Designing a minibinder for an AbiV family protein

A protein surface that mixes hydrocarbon with charge sets a binder two tasks at once. Its nonpolar side chains need partners of matching shape, while its charged and polar groups need something to replace the water they lose on burial. The site considered here is such a surface, a mostly helical face of an AbiV family abortive infection protein from Burkholderiaceae.

The target sequence is: MQQATRPWFEKLRAIDRAFLDAIGLMNATPEHFGEPLMLVNAHAAFRAAAELALQTRTCEAYPLLRRCLEGALYAVHFHRKPELFEVWARRGEGLKQRRAVRNAFQTRDLLTGVRALNQAIGARAEHLYELSIDMGAHPNETGIFGRLELAKREDGRLELRTKYLNDDLLPVIATLKTAAQTGVCTLECFWLICRERFAIMGLQNTIEELKTGL

The starting binder, a 64-residue minibinder, is: SALDKEFDKLVEEFRAVMEKLPKAMVEGNGDFDKEKEYLKQLRKLAAQILEVMAKMEKAEKEKQ

All structures here are computed, and every verdict on binding comes from a prediction rather than a measurement.

The binder has two helices joined by a short loop. On the first helix, P22, K23, M25 and V26 cover a patch that includes target L170, P171 and A174. The loop makes backbone hydrogen bonds to target K177 and L214, and the second helix runs past target H127, L131 and D134. Each mutant is compared with the parent sequence, meaning the best design so far. Substitutions always refer to the binder.

The first mutant is E12R/E35Q/K36D/L39M, and its predicted binding is greatly reduced. The model finds no reliable placement for it, so only the old contacts can guide us. Binder E12 has no lasting target contact, E35 and K36 lie against target H127, and L39 rests on target L131 and D134. Three of the substitutions thus alter one small area of the second helix, but their effects cannot be separated.

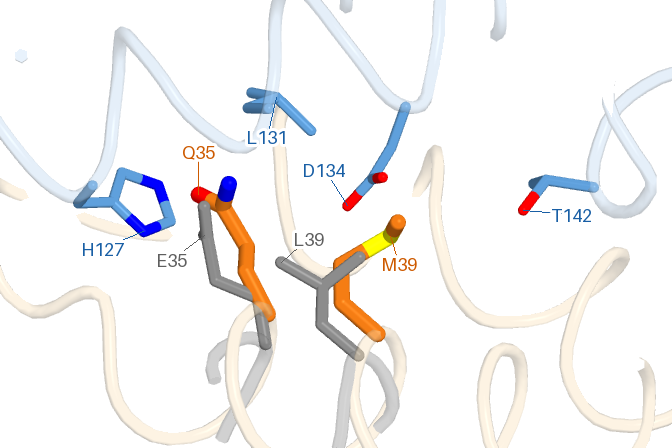
L39M and E35Q are shown near target H127, L131 and D134, with old side chains in gray, new ones in orange and target residues in blue. The close-ups each come from a single predicted structure, whose polar contacts are dashed; the text goes by what most predictions agree on, which may be fewer bonds.

With L39Y alone, the binder is far less likely to bind, by the model, and no dependable complex emerges. Leucine offers a compact, branched hydrocarbon to target L131 and the side of D134. Tyrosine brings a longer, rigid ring and a hydroxyl that needs a partner. A reasonable inference is that this spot demands a particular shape.

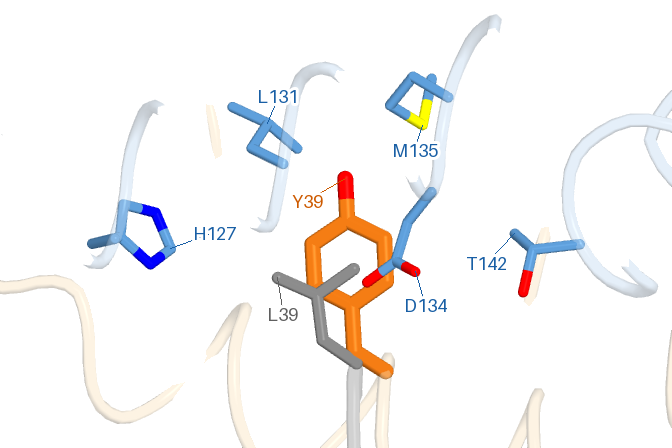
L39Y is shown with target H127, L131, D134 and M135.

K23E/G28M/R43K/A46I sharply reduces predicted binding and leaves the docking uncertain. In the parent sequence, K23 lies on target L170, the G28 backbone hydrogen-bonds to target K177, R43 forms a salt bridge with target D134, and A46 sits against target E141. Lysine keeps arginine's charge but not its reach or its flat hydrogen-bonding group, while methionine and isoleucine add bulk where there was little. Any of these could matter.

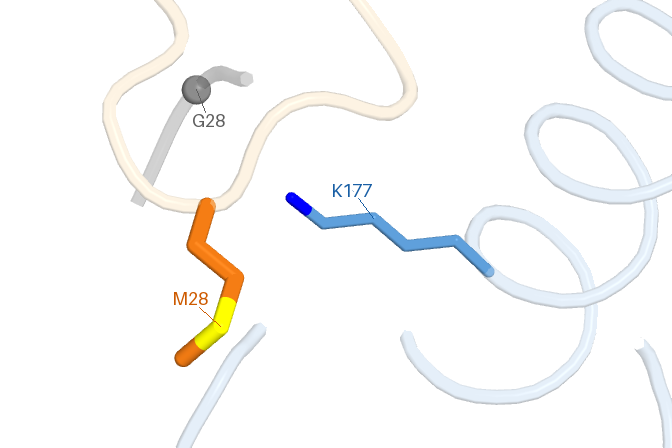
G28M is shown beside target K177, with the mutant laid onto the parent's pose.

E35Q leaves predicted binding essentially unchanged. Glutamine, like glutamate, lies against target H127 and hydrogen-bonds to it, which suggests that this contact does not need a negative charge. Nearby, binder N29 gains a hydrogen bond to target K177 and a contact with G213, while the M25 backbone loses its bond to K177. The parent sequence stays as it is.

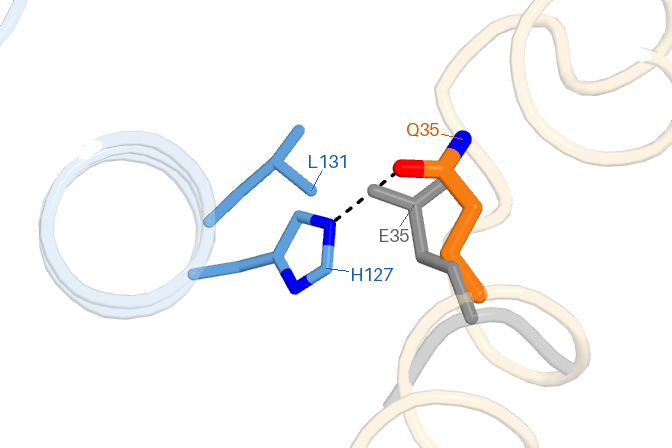
E35Q is shown with target H127 and L131.

P22R improves predicted binding. Arginine keeps proline's contacts with target L170 and P171 and also reaches A174, while the binder shifts and its L21 loses close contact with target M135. No salt bridge appears for the new charge. Arginine's hydrocarbon stem may suit this nonpolar patch, and replacing proline also restores a backbone NH that can support the helix, though both explanations are inferences. This mutant becomes the parent sequence.

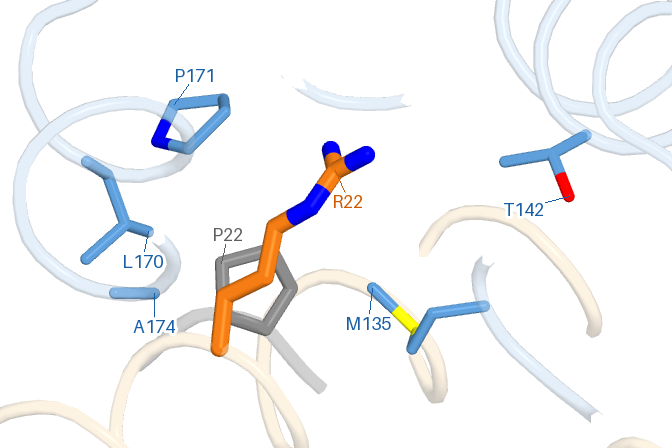
P22R is shown with target L170, P171 and A174.

For V11A/L21A/L39Q/R43E, predicted binding is much reduced, and no trustworthy pose is found. Binder V11 only grazes target L148, as L21 does target L131 and M135. The other substitutions alter firmer contacts: L39Q puts a polar amide where leucine meets target L131, and R43E puts an acid where arginine pairs with target E130 and D134. Charge repulsion and lost nonpolar contact are plausible causes, although neither is tested alone.

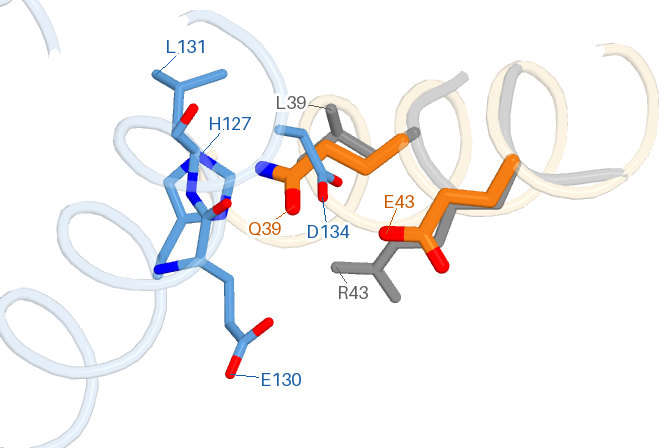
L39Q and R43E are shown near target E130, L131 and D134, with the mutant laid onto the parent's pose.

The R15Q mutant is about as likely to bind as its parent, by the model. Binder R15 lies against target R147, whereas glutamine only brushes target L148. Giving up a contact between two positively charged side chains apparently costs little and gains little. The substitution is not kept.

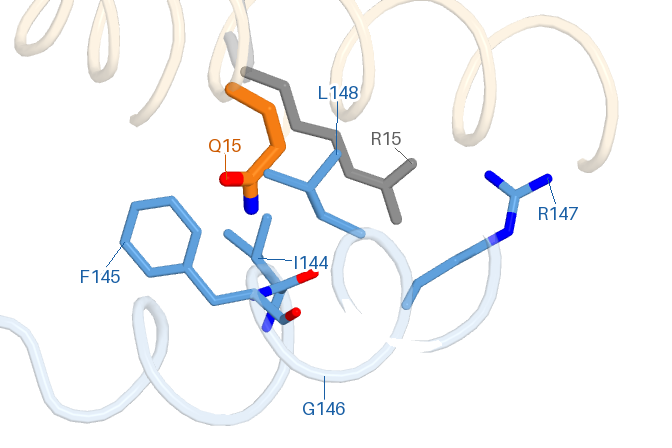
R15Q is shown with target R147 and L148.

V11A on its own makes no appreciable difference to predicted binding. Valine has a glancing contact with target L148, and after a shift in pose alanine has equally light contacts with I144 and L148. The position appears peripheral, so V11A is unlikely to explain by itself the earlier loss in which it took part. The parent sequence is retained.

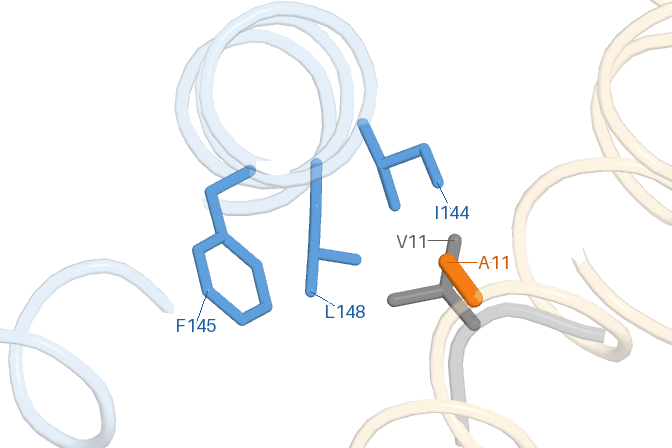
V11A is shown with target I144, F145 and L148.

Combining V11A/F14W/R15E/E35Q makes the binder more likely to bind, by the model. The new side chains themselves do modest work. Binder A11 has no steady contact, and W14 just reaches target L148, where F14 had no lasting partner. E15 trades the contact with target R147 for light ones with R161, T162 and K163, a basic neighborhood that should suit an acid. Q35 keeps the hydrogen bond to target H127 and also settles against it.

The binder as a whole moves, too. Its F7 now meets target L158, D8 forms a salt bridge with target R161, and M25 reaches target Y62. In exchange, R22 leaves target A174 and the M25 backbone lets go of K177. Since V11A and E35Q were each neutral alone, F14W and R15E are tempting explanations, but neither is isolated. All four substitutions pass into the parent sequence.

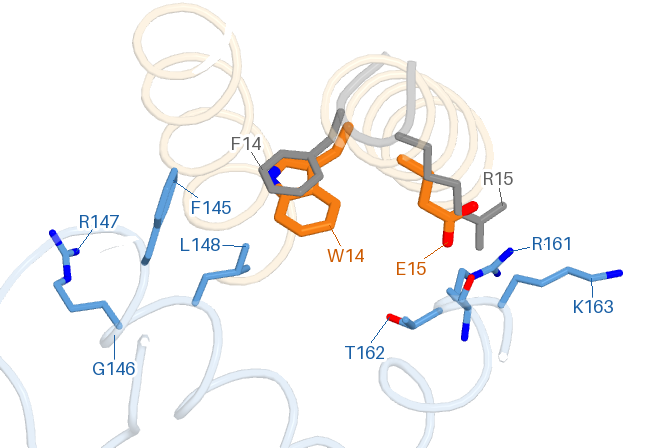
R15E and F14W are shown with target R147, L148, R161, T162 and K163.

D8P/E19R/R22Q/L39F brings a large reduction in predicted binding. Some of its local chemistry looks attractive: R19 forms a salt bridge with target D168, where E19 faced a like charge, and F39 adds target M135 to leucine's contacts. Q22 still lies on target L170 and P171. However, proline at position 8 loses the salt bridge to target R161 and may distort the first helix. The pose shifts, and despite new contacts elsewhere, binder F7, M18 and M25 part from target L158, M135 and Y62, respectively. A new salt bridge does not guarantee a better interface.

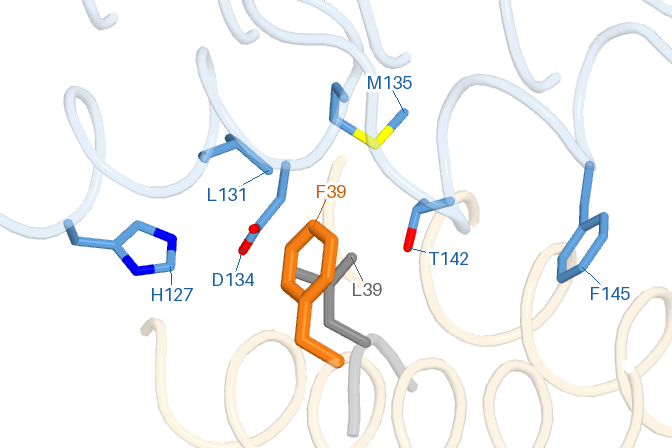
L39F is shown with target L131, D134 and M135.

Predicted binding drops steeply for M25F/G28E/G30N/L50I, which the model cannot place with confidence. Binder M25 fits among target Y62, L131, M135 and A174, where a rigid ring may adapt less well than a flexible chain. L50 lies against target I144, R147 and L148, and isoleucine moves its branch closer to the backbone. Both loop glycines, whose backbones bond to target K177 and L214, also acquire side chains. The blame cannot be assigned among these changes.

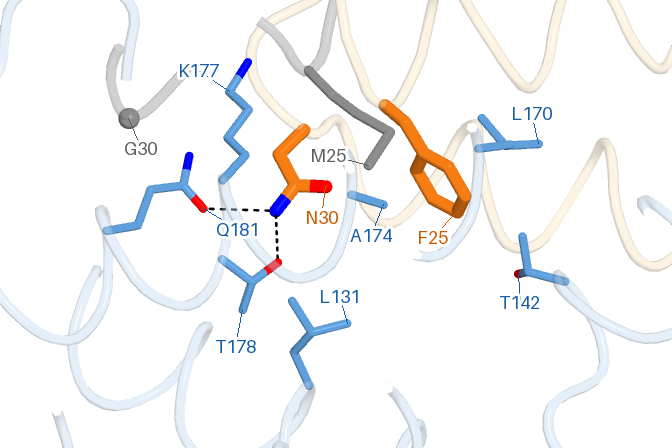
M25F and G30N are shown with target L131, A174, K177 and Q181.

E19N/R22Q/K36D/L42Q is less likely to bind, by the model. N19 removes the like-charge pairing with target D168 but keeps only a light hold on L170. Q22 adds target M135 and A174 to its contacts, and D36 hydrogen-bonds to target H127, which lysine simply lay against. Q42, however, loses leucine's contact with target F145. As the pose shifts, binder F7 moves from target L158 to L148, D8 loses R161, and F32 loses L128. These losses may outweigh the gains, which also include contacts from binder W14 and M53.

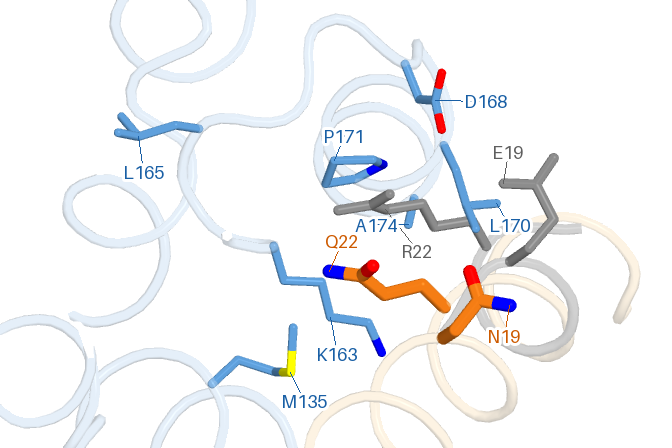
R22Q and E19N are shown with target M135, D168, L170, P171 and A174.

E27K/L39F/R43F/A47Y reduces predicted binding severely, and no convincing arrangement is found. Binder E27 and A47 only skim target K177 and I144, respectively, but L39 lies on target L131 and D134, and R43 both pairs with D134 and covers I144 and F145. Phenylalanine cannot make that salt bridge. Three new rings along one helical face may also crowd the interface, and K27 could repel target K177.

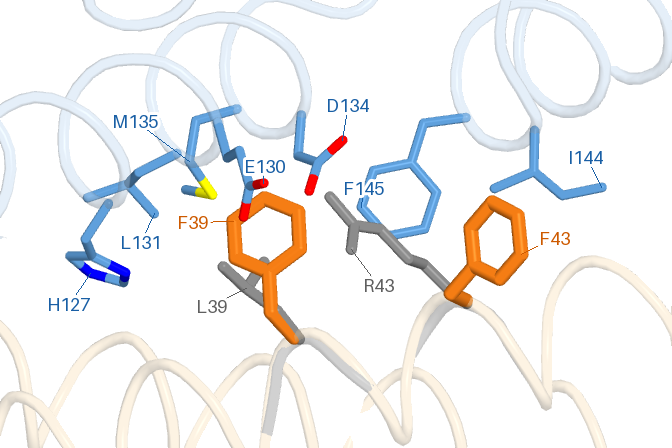
R43F and L39F are shown with target L131, D134, I144 and F145, with the mutant laid onto the parent's pose.

The single substitution N29L leaves the binder much less likely to bind, by the model, with no well-defined pose. Binder N29 hydrogen-bonds to target K177 and nestles against G213 and L214 at the target's C-terminus. Leucine is similar in size, but its side chain cannot hydrogen-bond, and it is less comfortable in the backbone conformations that asparagine often adopts in turns. Either difference could account for the result.

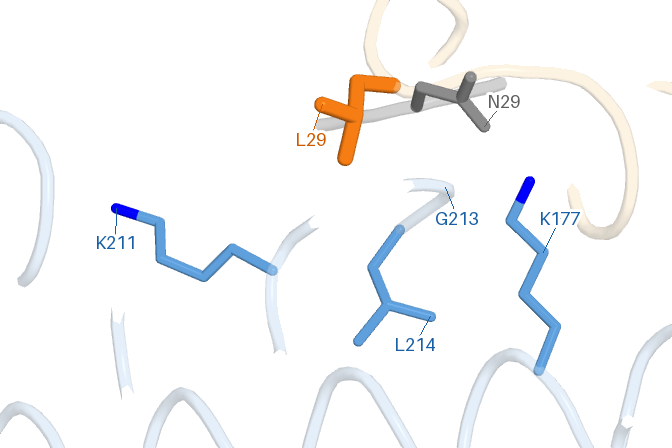
N29L is shown with target K177, G213 and L214, with the mutant laid onto the parent's pose.

For F7R/E19W/N29K/Q35L, predicted binding is again heavily reduced. R7 lies on target L148, whereas phenylalanine met L158, and W19 spreads across target D167, L170 and P171. K29 loses asparagine's contacts, including the bond to target K177, and L35 no longer engages target H127. The shifted pose also breaks the salt bridge from binder D8 to target R161, while restoring some earlier contacts of R22 and M25. The loss at position 29 agrees with N29L, although it is not isolated here.

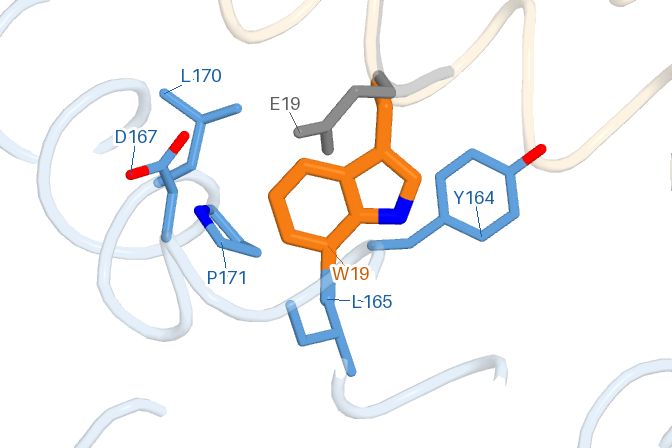
E19W is shown with target D167, L170 and P171, with the parent laid onto the mutant's pose.

D8L/E27L/F32L/R43M is far less likely to bind, by the model, and its position on the target is unresolved. Binder E27 has only a faint contact with target K177, but D8 and R43 supply the salt bridges to target R161 and D134, which nonpolar replacements cannot make. F32L also shrinks a side chain that spans target R124, H127, L128 and Q181. Lost charge pairing and poorer filling may both contribute.

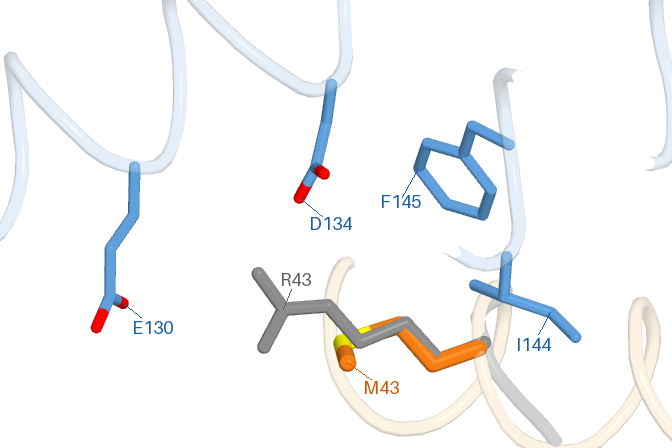
R43M is shown with target D134, I144 and F145, with the mutant laid onto the parent's pose.

G28Y causes a large fall in predicted binding and yields no reliable complex. Binder G28 bonds to target K177 through its backbone, which tyrosine could in principle do as well. The likelier problem is that a side chain here crowds the target or changes the loop's shape. That reading also fits the mutants containing G28M and G28E.

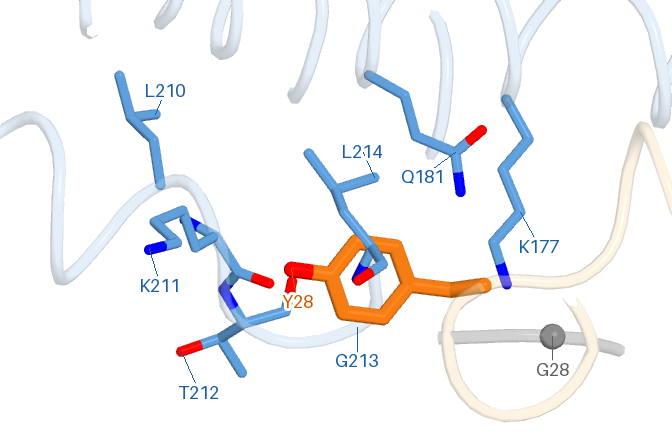
G28Y is shown with target K177, G213 and L214, with the mutant laid onto the parent's pose.

The best design overall is V11A/F14W/R15E/P22R/E35Q. Its predicted binding is greatly improved over that of the starting binder, and its interface is modelled with confidence.

Its sequence is: SALDKEFDKLAEEWEAVMEKLRKAMVEGNGDFDKQKEYLKQLRKLAAQILEVMAKMEKAEKEKQ

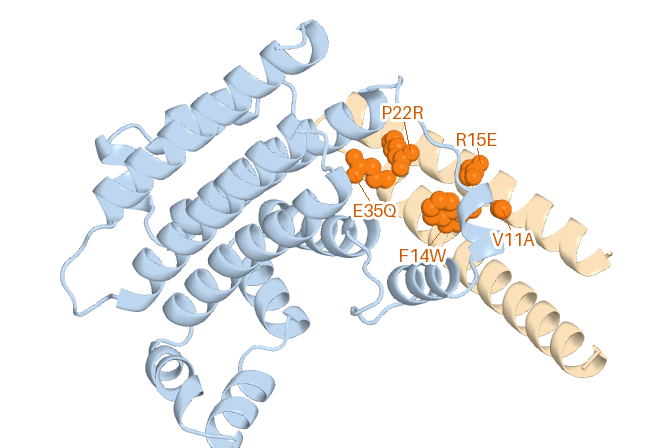
The whole final complex is shown with the target in pale blue, the binder in pale orange and the side chains that differ from the start as orange spheres.

The predictions favor a binder that preserves the loop facing target K177 and L214, with glycine at position 28 and asparagine at 29. They also favor leucine at 39, against target L131 and D134, and arginine over proline at 22, on the L170 and P171 patch. These preferences have the firmest support, because each is tested by a single substitution. Position 35 accepts glutamate or glutamine as a hydrogen-bonding partner for target H127, and positions 11 and 15 tolerate some change.

The remaining preferences rest on modelled contacts and combined substitutions. They point to arginine at binder position 43 for target D134, an acid at 8 for target R161, and glycine at 30 beside target L214. Nonpolar side chains at binder positions 7, 25, 26, 32, 42 and 50 cover the hydrocarbon around these polar contacts, and W14 and E15 are best retained with the set in which they arrived. The predictions argue against bulk at 28, a ring at 39, and giving up the hydrogen bond at 29 or the salt bridges for more hydrophobic surface.